# Nanobody designs against argininosuccinate lyase from Xanthomonadales

Target sequence: MRTVLLALSLFALPAVSHAYSFTITNSSSSRITGVEVSEDGRSWGYFDIGRGIPAGTSTEVVWDSSTDDSGCEWQVRATFADESVSDPTSFDFCEEDLEIEFDD

Starting nanobody, numbered sequentially along the chain: QVQLVESGGGSVQAGGSLRLSCVASGDISSIYFVGWFRQAPGKEREGVAALDIESELKYYADSVKGRFTVSLDNAKNTVYLQMNSLKPEDTALYYCAAADDDGYVDLSDSDFDYWGQGTQVTVSA

Co-folded model of the target and the binder:
């Protein structure tokens, strides 16, 4: 563990790890059909977004239980119903109330 | 066939809260999406919130996110819309809707197959 904060509290201050959930806002004109996340930009996992995120809506997305590798910074990209894919963008998932917005 | 009956509408001052209920009955095992729409006088009906029953994901229009919460009580076949921090522009006839589609559903009238009769919400300044 490379963070100094861990030494401040007894162990129990778990190093900062990603929040349980975050918000995706689809401000685009197309439904989001896939949301992928990567720590290293090479290996990508998928969030469970059910049947997709309708255009013009927001939804809460919950992390899988993969807390062993948790860091704060992950790249995110979305795939849309028109088959477009957003550029990967990094976010700090340890931030409370993180909202990620996709537009046209 | 599916029947949807809304209740819980009323009048409230700005900043107040209301909870709407939508009781579903009939052939409901095929329902995958439930949602709330509203229509203000002189405006088109708009999607407000929806819930994917299988994934339990919830979707909100920008105008209501952070203020409204949709939820489902499976034991009672009831969908709720908790409305907090109400504003006069939330004044509308609120409809419960359900979709039995096997695909993706957008928040548009044409994507929902069953509709209730609506319940009025009036928010005074």
């Amino acid at each position: 563990m490379r963070t100094v904060l861990l030494a401040l509290s007894l162990f129990a201050l778990p190093a900062v790890s990603h929040a349980y959930s975050f918000t995706i806002t689809n401000s685009s004109s197309s439904r989001i059909t896939g949301v992928e996340v990567s720590e290293d930009g090479r290996s990508w996992g998928y969030f469970d977004i059910g049947r997709g995120i309708p255009a013009g809506t927001s939804t809460e997305v919950v992390w899988d239980s993969s807390t062993d590798d948790s860091g704060c910074e992950w790249q995110v990209r979305a795939t849309f119903a028109d088959e477009s894919v957003s550029d990967p963008t990094s976010f700090d998932f340890c931030e409370e109330d993180l909202e990620i917005e996709f537009d046209d | 066939q599916v029947q949807l009956v809304e209740s819980g509408g009323g009048s409230v001052q700005a900043g107040g809260s209301l909870r709407l209920s939508c009781v579903a009955s009939g052939d409901i095992s095929s329902i995958y999406f439930v949602g709330w729409f509203r229509q203000a006088p002189g405006k088109e009906r708009e999607g407000v919130a929806a819930l994917d029953i299988e994934s339990e994901l919830k979707y909100y229009a920008d105008s209501v996110k952070g203020r409204f919460t949709v939820s489902l009580d499976n034991a009672k076949n009831t969908v709720y819309l908790q409305m907090n921090s109400l504003k006069p522009e939330d004044t509308a006839l609120y409809y419960c809707a359900a979709a039995d589609d096997d695909g993706y559903v957008d928040l548009s009238d044409s994507d929902f197959d069953y509709w209730g009769q609506g319940t009025q919400v009036t928010v005074s300044a």

All structures and binding effects described here are computed, with none measured.

## Design 1: Y to F at position 59

Against the target, the F59 variant is predicted to perform better than the starting design. In CDR2, Y59 hydrogen-bonds to the backbone of target G52 and lies against target I53, P54 and T59. F59 loses that bond but adds packing with target G52 and T57, while binder K65 gains a hydrogen bond to target S58. The patch appears to value the ring more than its hydroxyl. This design becomes the running best.

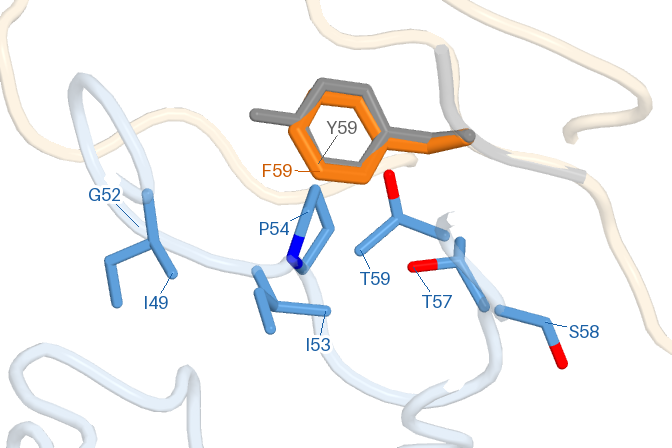
Y to F at position 59, with the old side chain gray, the new one orange and target residues, including G52, I53, P54 and T59, blue. In every panel, a dashed line is a polar contact in that particular model; some don't hold up in repeat predictions, and the text doesn't count them.

## Design 2: F to L at position 59, V to I at position 105

With L59 and I105, predicted binding weakens sharply, and no reliable pose emerges. Binder V105, in CDR3, only grazes target R31 and P54, whereas F59 touches five target residues. Losing the flat ring is the likelier cause, though the pair cannot be separated.

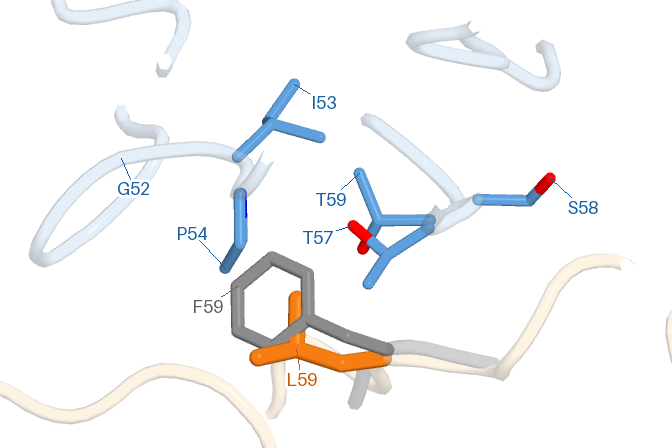
F to L at position 59, with target G52, I53, P54 and T59.

## Design 3: F to T at position 59

With T59 in the binder, the modelled association seems to deteriorate greatly. This replacement alone leaves the complex without a dependable pose. Small, polar threonine probably cannot span the target surface that the ring covers.

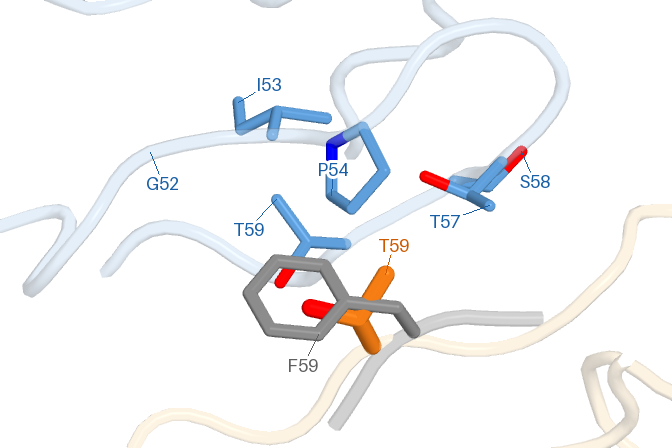
F to T at position 59, beside target I53, P54 and T57.

## Design 4: F to P at position 59

The computed verdict on P59 is greatly reduced binding. Proline retains only target P54 and T57 from the ring's contacts. Binder L57 and K65 gain some packing, but binder D52 and E54 lose their salt bridges to target R51, and binder L107 leaves target T57. A compact, backbone-constraining residue here seems to unsettle the wider interface.

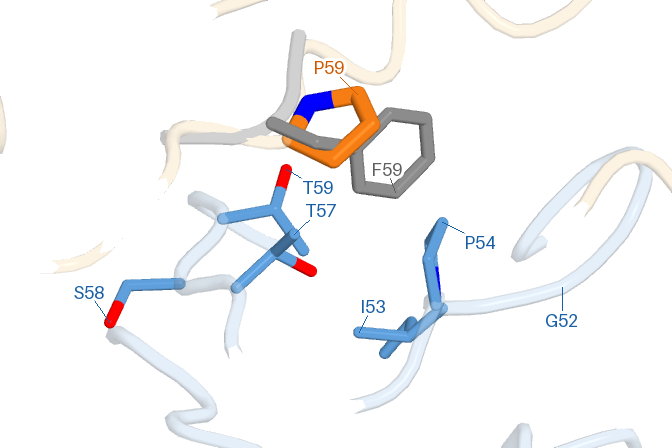
F to P at position 59, near target P54 and T57.

## Design 5: S to I at position 55, F to D at position 59

Should the binder carry I55 and D59, its affinity is expected to fall steeply. No convincing pose forms. Binder S55, in CDR2, barely reaches target G50, while aspartate would put a charge on the uncharged patch beneath F59, a plausible but unisolated cause.

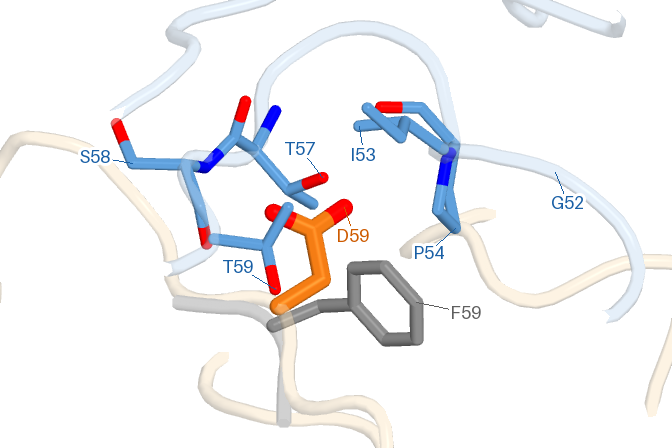
F to D at position 59, laid onto the earlier design's pose, with target G52, I53 and P54.

## Design 6: D to S at position 52, L to Y at position 57

The S52 and Y57 variant is predicted to perform far worse than the running best, and its placement is uncertain. Binder D52 holds target R51 through a salt bridge and a hydrogen bond to its backbone, and binder L57 rests on target I49. Serine removes the charge and tyrosine adds bulk; either could matter.

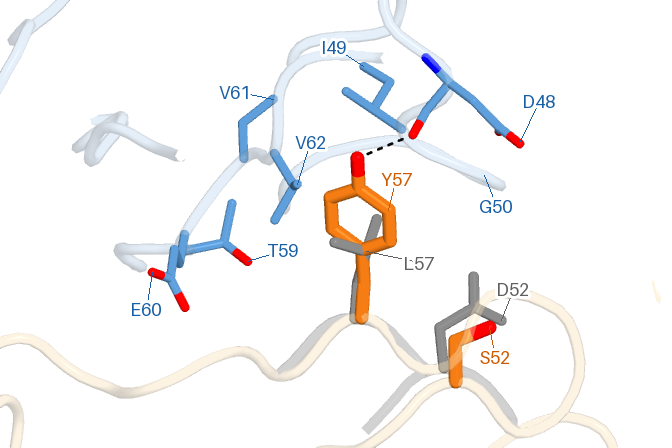
L to Y at position 57 and D to S at position 52, with target D48, I49, G50 and T59.

## Design 7: F to Q at position 59, L to P at position 107

With Q59 and P107, computed binding weakens greatly, leaving no trustworthy pose. Binder F59 and the CDR3 residue L107 both lie against target T57. A polar amide and a rigid proline may strip nonpolar cover from the same spot.

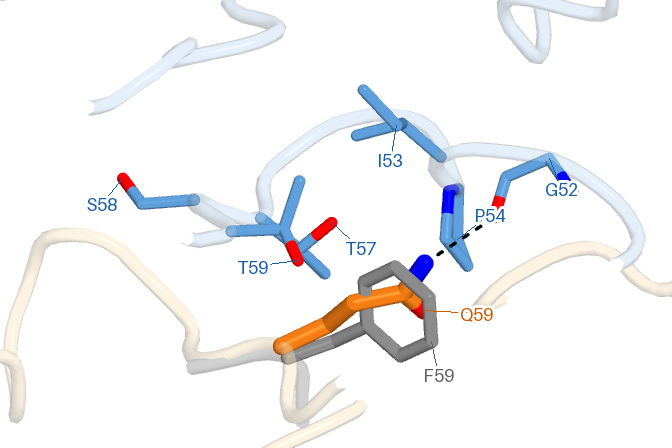
F to Q at position 59, with target I53, P54, T57 and T59.

## Design 8: D to W at position 52, Y to S at position 104

With W52 and S104, the predicted association seems to deteriorate severely. Tryptophan touches target R51 but makes neither of aspartate's polar bonds, and binder E54 also loses its bridge to that arginine. In CDR3, serine only brushes target R31, where tyrosine packs. Both target arginines are less well held, which may explain the drop.

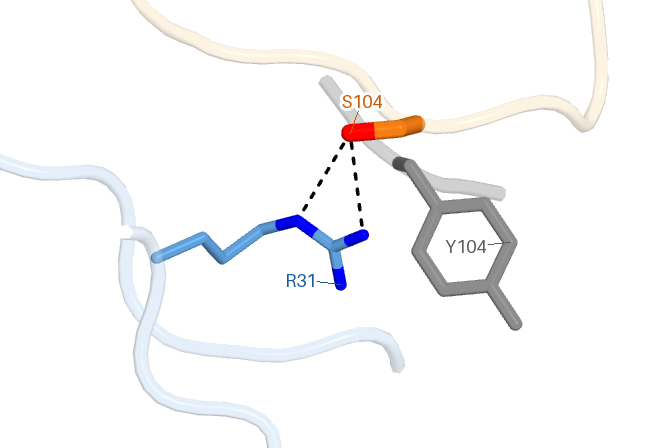
Y to S at position 104, beside target R31.

## Design 9: Y to W at position 104

The computed verdict on W104 is essentially unchanged binding. The larger ring keeps target R31 and reaches target T33, R51 and G52, while binder K65 loses its hydrogen bond to target S58. Extra contact here brings no clear benefit, and the running best keeps Y104.

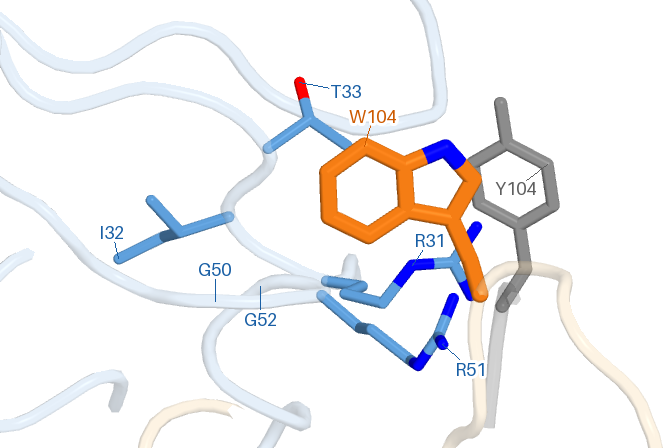
Y to W at position 104, with target R31, T33, R51 and G52.

## Design 10: D to Q at position 102, D to W at position 106

Should the binder carry Q102 and W106, its predicted affinity will fall a long way. The complex has no reliable pose. Both replacements remove negative charge from CDR3, where D102 grazes target R51 and D106 forms a salt bridge with target R31. Losing that bridge is the more obvious suspect.

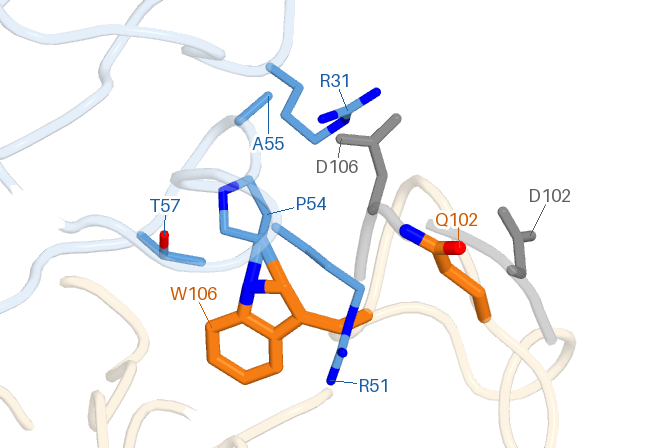
D to W at position 106 and D to Q at position 102, with target R31, R51 and P54.

## Design 11: G to K at position 103, L to T at position 107

Against the target, the K103 and T107 variant performs worse than the running best in prediction. Binder G103 skims target R51 and L107 packs against target T57, but neither successor holds a steady contact. Binder D52 loses its bridge to target R51, and binder Y104 leaves target R31. A positive lysine may be unwelcome near these arginines, though the smaller threonine could also contribute.

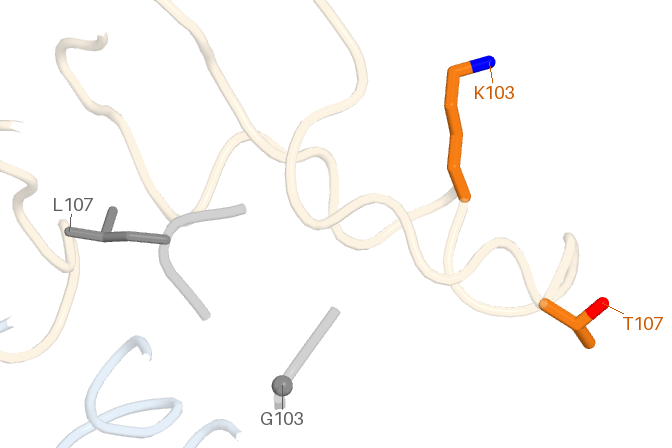
L to T at position 107 and G to K at position 103, with the old binder laid onto the new pose and no target residue near enough to draw.

## Design 12: F to N at position 59, G to D at position 103

With N59 and D103, modelled binding weakens dramatically, and no credible pose remains. An acid at binder position 103 might complement nearby target R51, but any benefit is hidden. Like every nonaromatic residue tried at position 59, asparagine accompanies a large loss.

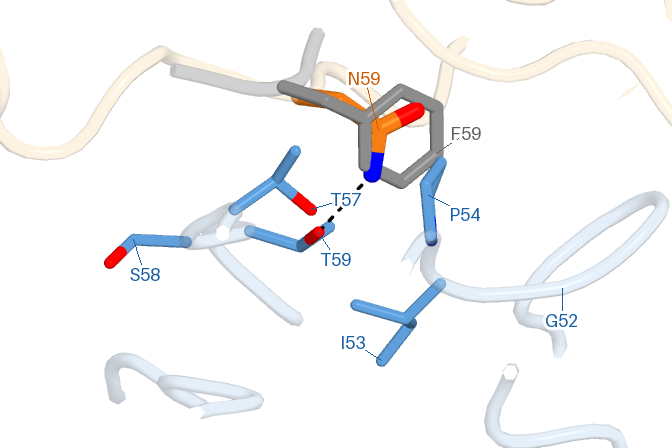
F to N at position 59, with target G52, I53, P54 and T57.

## Design 13: Y to E at position 32, L to T at position 107

With E32 and T107, the computed association seems to deteriorate greatly. In CDR1, glutamate keeps tyrosine's packing on target R51 and adds a salt bridge. Binder T107 touches target P54 instead of T57, and binder V105 gains a backbone hydrogen bond to target R31. These contacts do not explain the loss, although both designs containing T107 fare poorly.

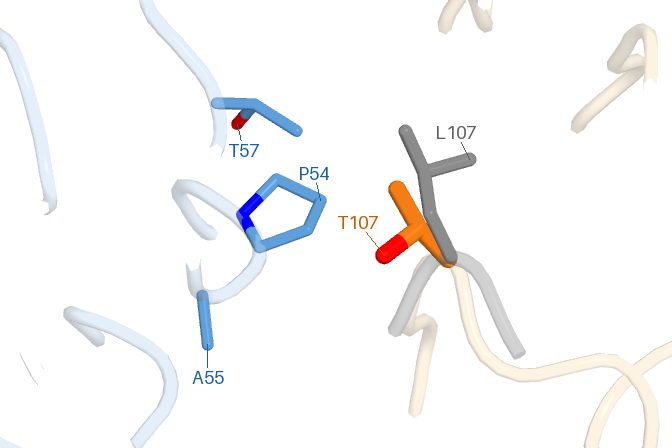
L to T at position 107, with target P54, A55 and T57.

## Design 14: L to F at position 57

The predicted verdict on F57 is much reduced binding, with no dependable pose. Leucine's contact with target I49 apparently needs more than a hydrophobic substitute. Together with the earlier tyrosine, this suggests that a rigid aromatic ring fits poorly here.

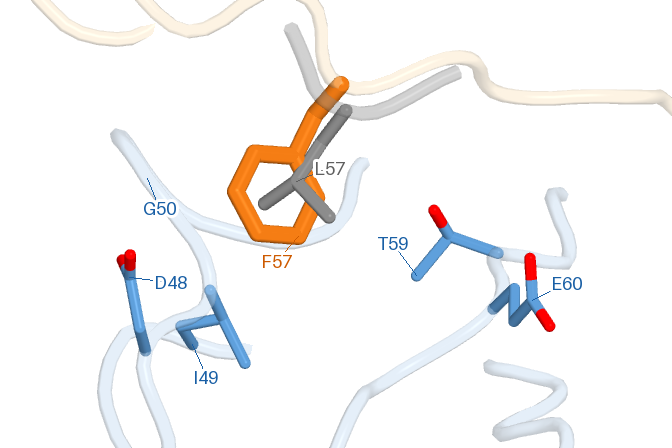
L to F at position 57, near target I49, G50 and T59.

## Design 15: L to M at position 57, K to Y at position 58

Should the binder carry M57 and Y58, its affinity is expected to rise. Methionine keeps target I49 and also reaches target T59, perhaps because its flexible chain fits where rings do not. Binder Y58 preserves lysine's backbone hydrogen bond to target T59. Neither replacement is tested alone, and both enter the running best.

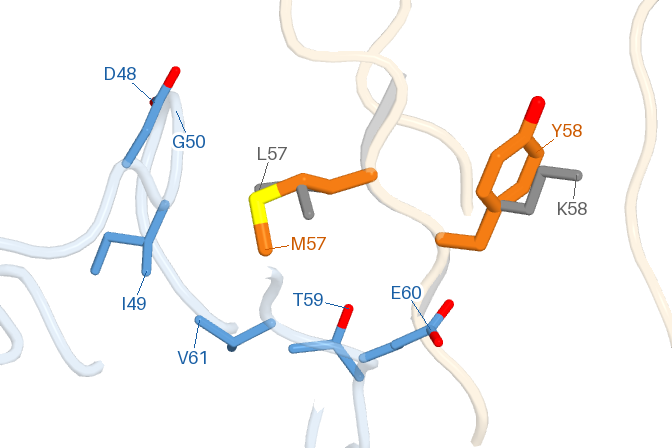
L to M at position 57 and K to Y at position 58, with target I49, T59 and E60.

## Design 16: Y to V at position 32, Y to D at position 104

The V32 and D104 variant is predicted to perform better than the running best. Valine still packs against target R51. Aspartate gives up tyrosine's contacts with target T33 and R51, but stays against target R31 and forms a salt bridge with it, alongside binder D106. Charge pairing may be worth more than ring area here, though valine could share the credit. Both replacements are carried forward.

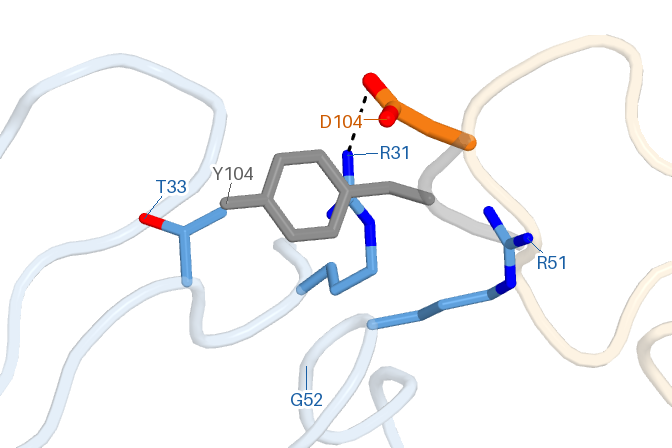
Y to D at position 104, with target R31, T33 and R51.

## Design 17: V to L at position 105, D to L at position 106

With L105 and L106, predicted binding weakens. Binder L105 packs against target R51, where valine only grazes target R31 and P54. Binder L106 touches target S30, losing aspartate's packing and salt bridge with target R31, and binder D104 stops packing on that arginine. The new nonpolar contacts seem a poor trade for the charge pair, and neither replacement is kept.

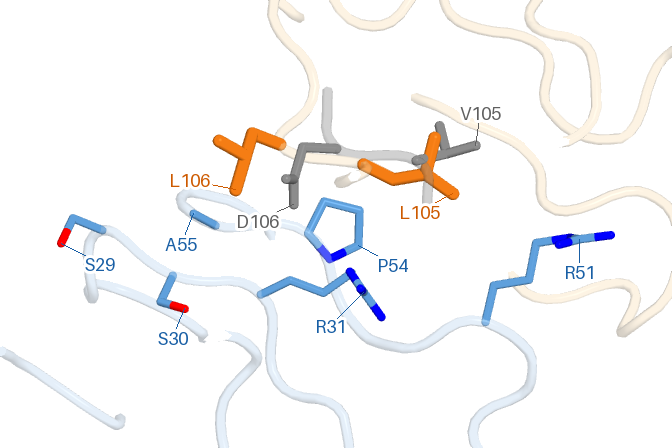
D to L at position 106 and V to L at position 105, with target S30, R31 and R51.

## What the target wants from a binder

The best overall is design 16, combining V32, M57, Y58, F59 and D104. It is predicted to bind far better than the starting nanobody, with a confidently modelled interface.

Its sequence: QVQLVESGGGSVQAGGSLRLSCVASGDISSIVFVGWFRQAPGKEREGVAALDIESEMYFYADSVKGRFTVSLDNAKNTVYLQMNSLKPEDTALYYCAAADDDGDVDLSDSDFDYWGQGTQVTVSA

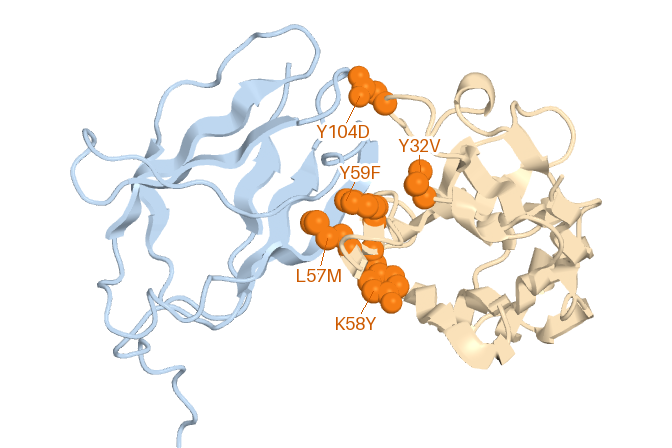
The whole final complex, with the target pale blue, the binder pale orange and side chains that differ from the start as orange spheres.

The predictions favor an aromatic ring at binder position 59, phenylalanine over tyrosine, covering target I53, P54, T57 and T59. At binder position 57 they favor a flexible, nonaromatic hydrophobic chain against target I49. Binder Y58 and Y60 make backbone hydrogen bonds with target T59 and S58, while framework K65 hydrogen-bonds to target T25 and S58 and pairs with target E99.

Around the target's arginines, the favored arrangement has binder D104 and D106 pairing with R31, and binder D52 and V32 lying against R51, with D52 also bonding to its backbone.

The predictions argue against nonaromatic residues at binder position 59 and aromatic ones at 57. Less certainly, since these come from paired replacements, they discourage removing the acids at 52 and 106, placing lysine at 103, or replacing L107. More contacts or an added salt bridge do not by themselves ensure better predicted binding.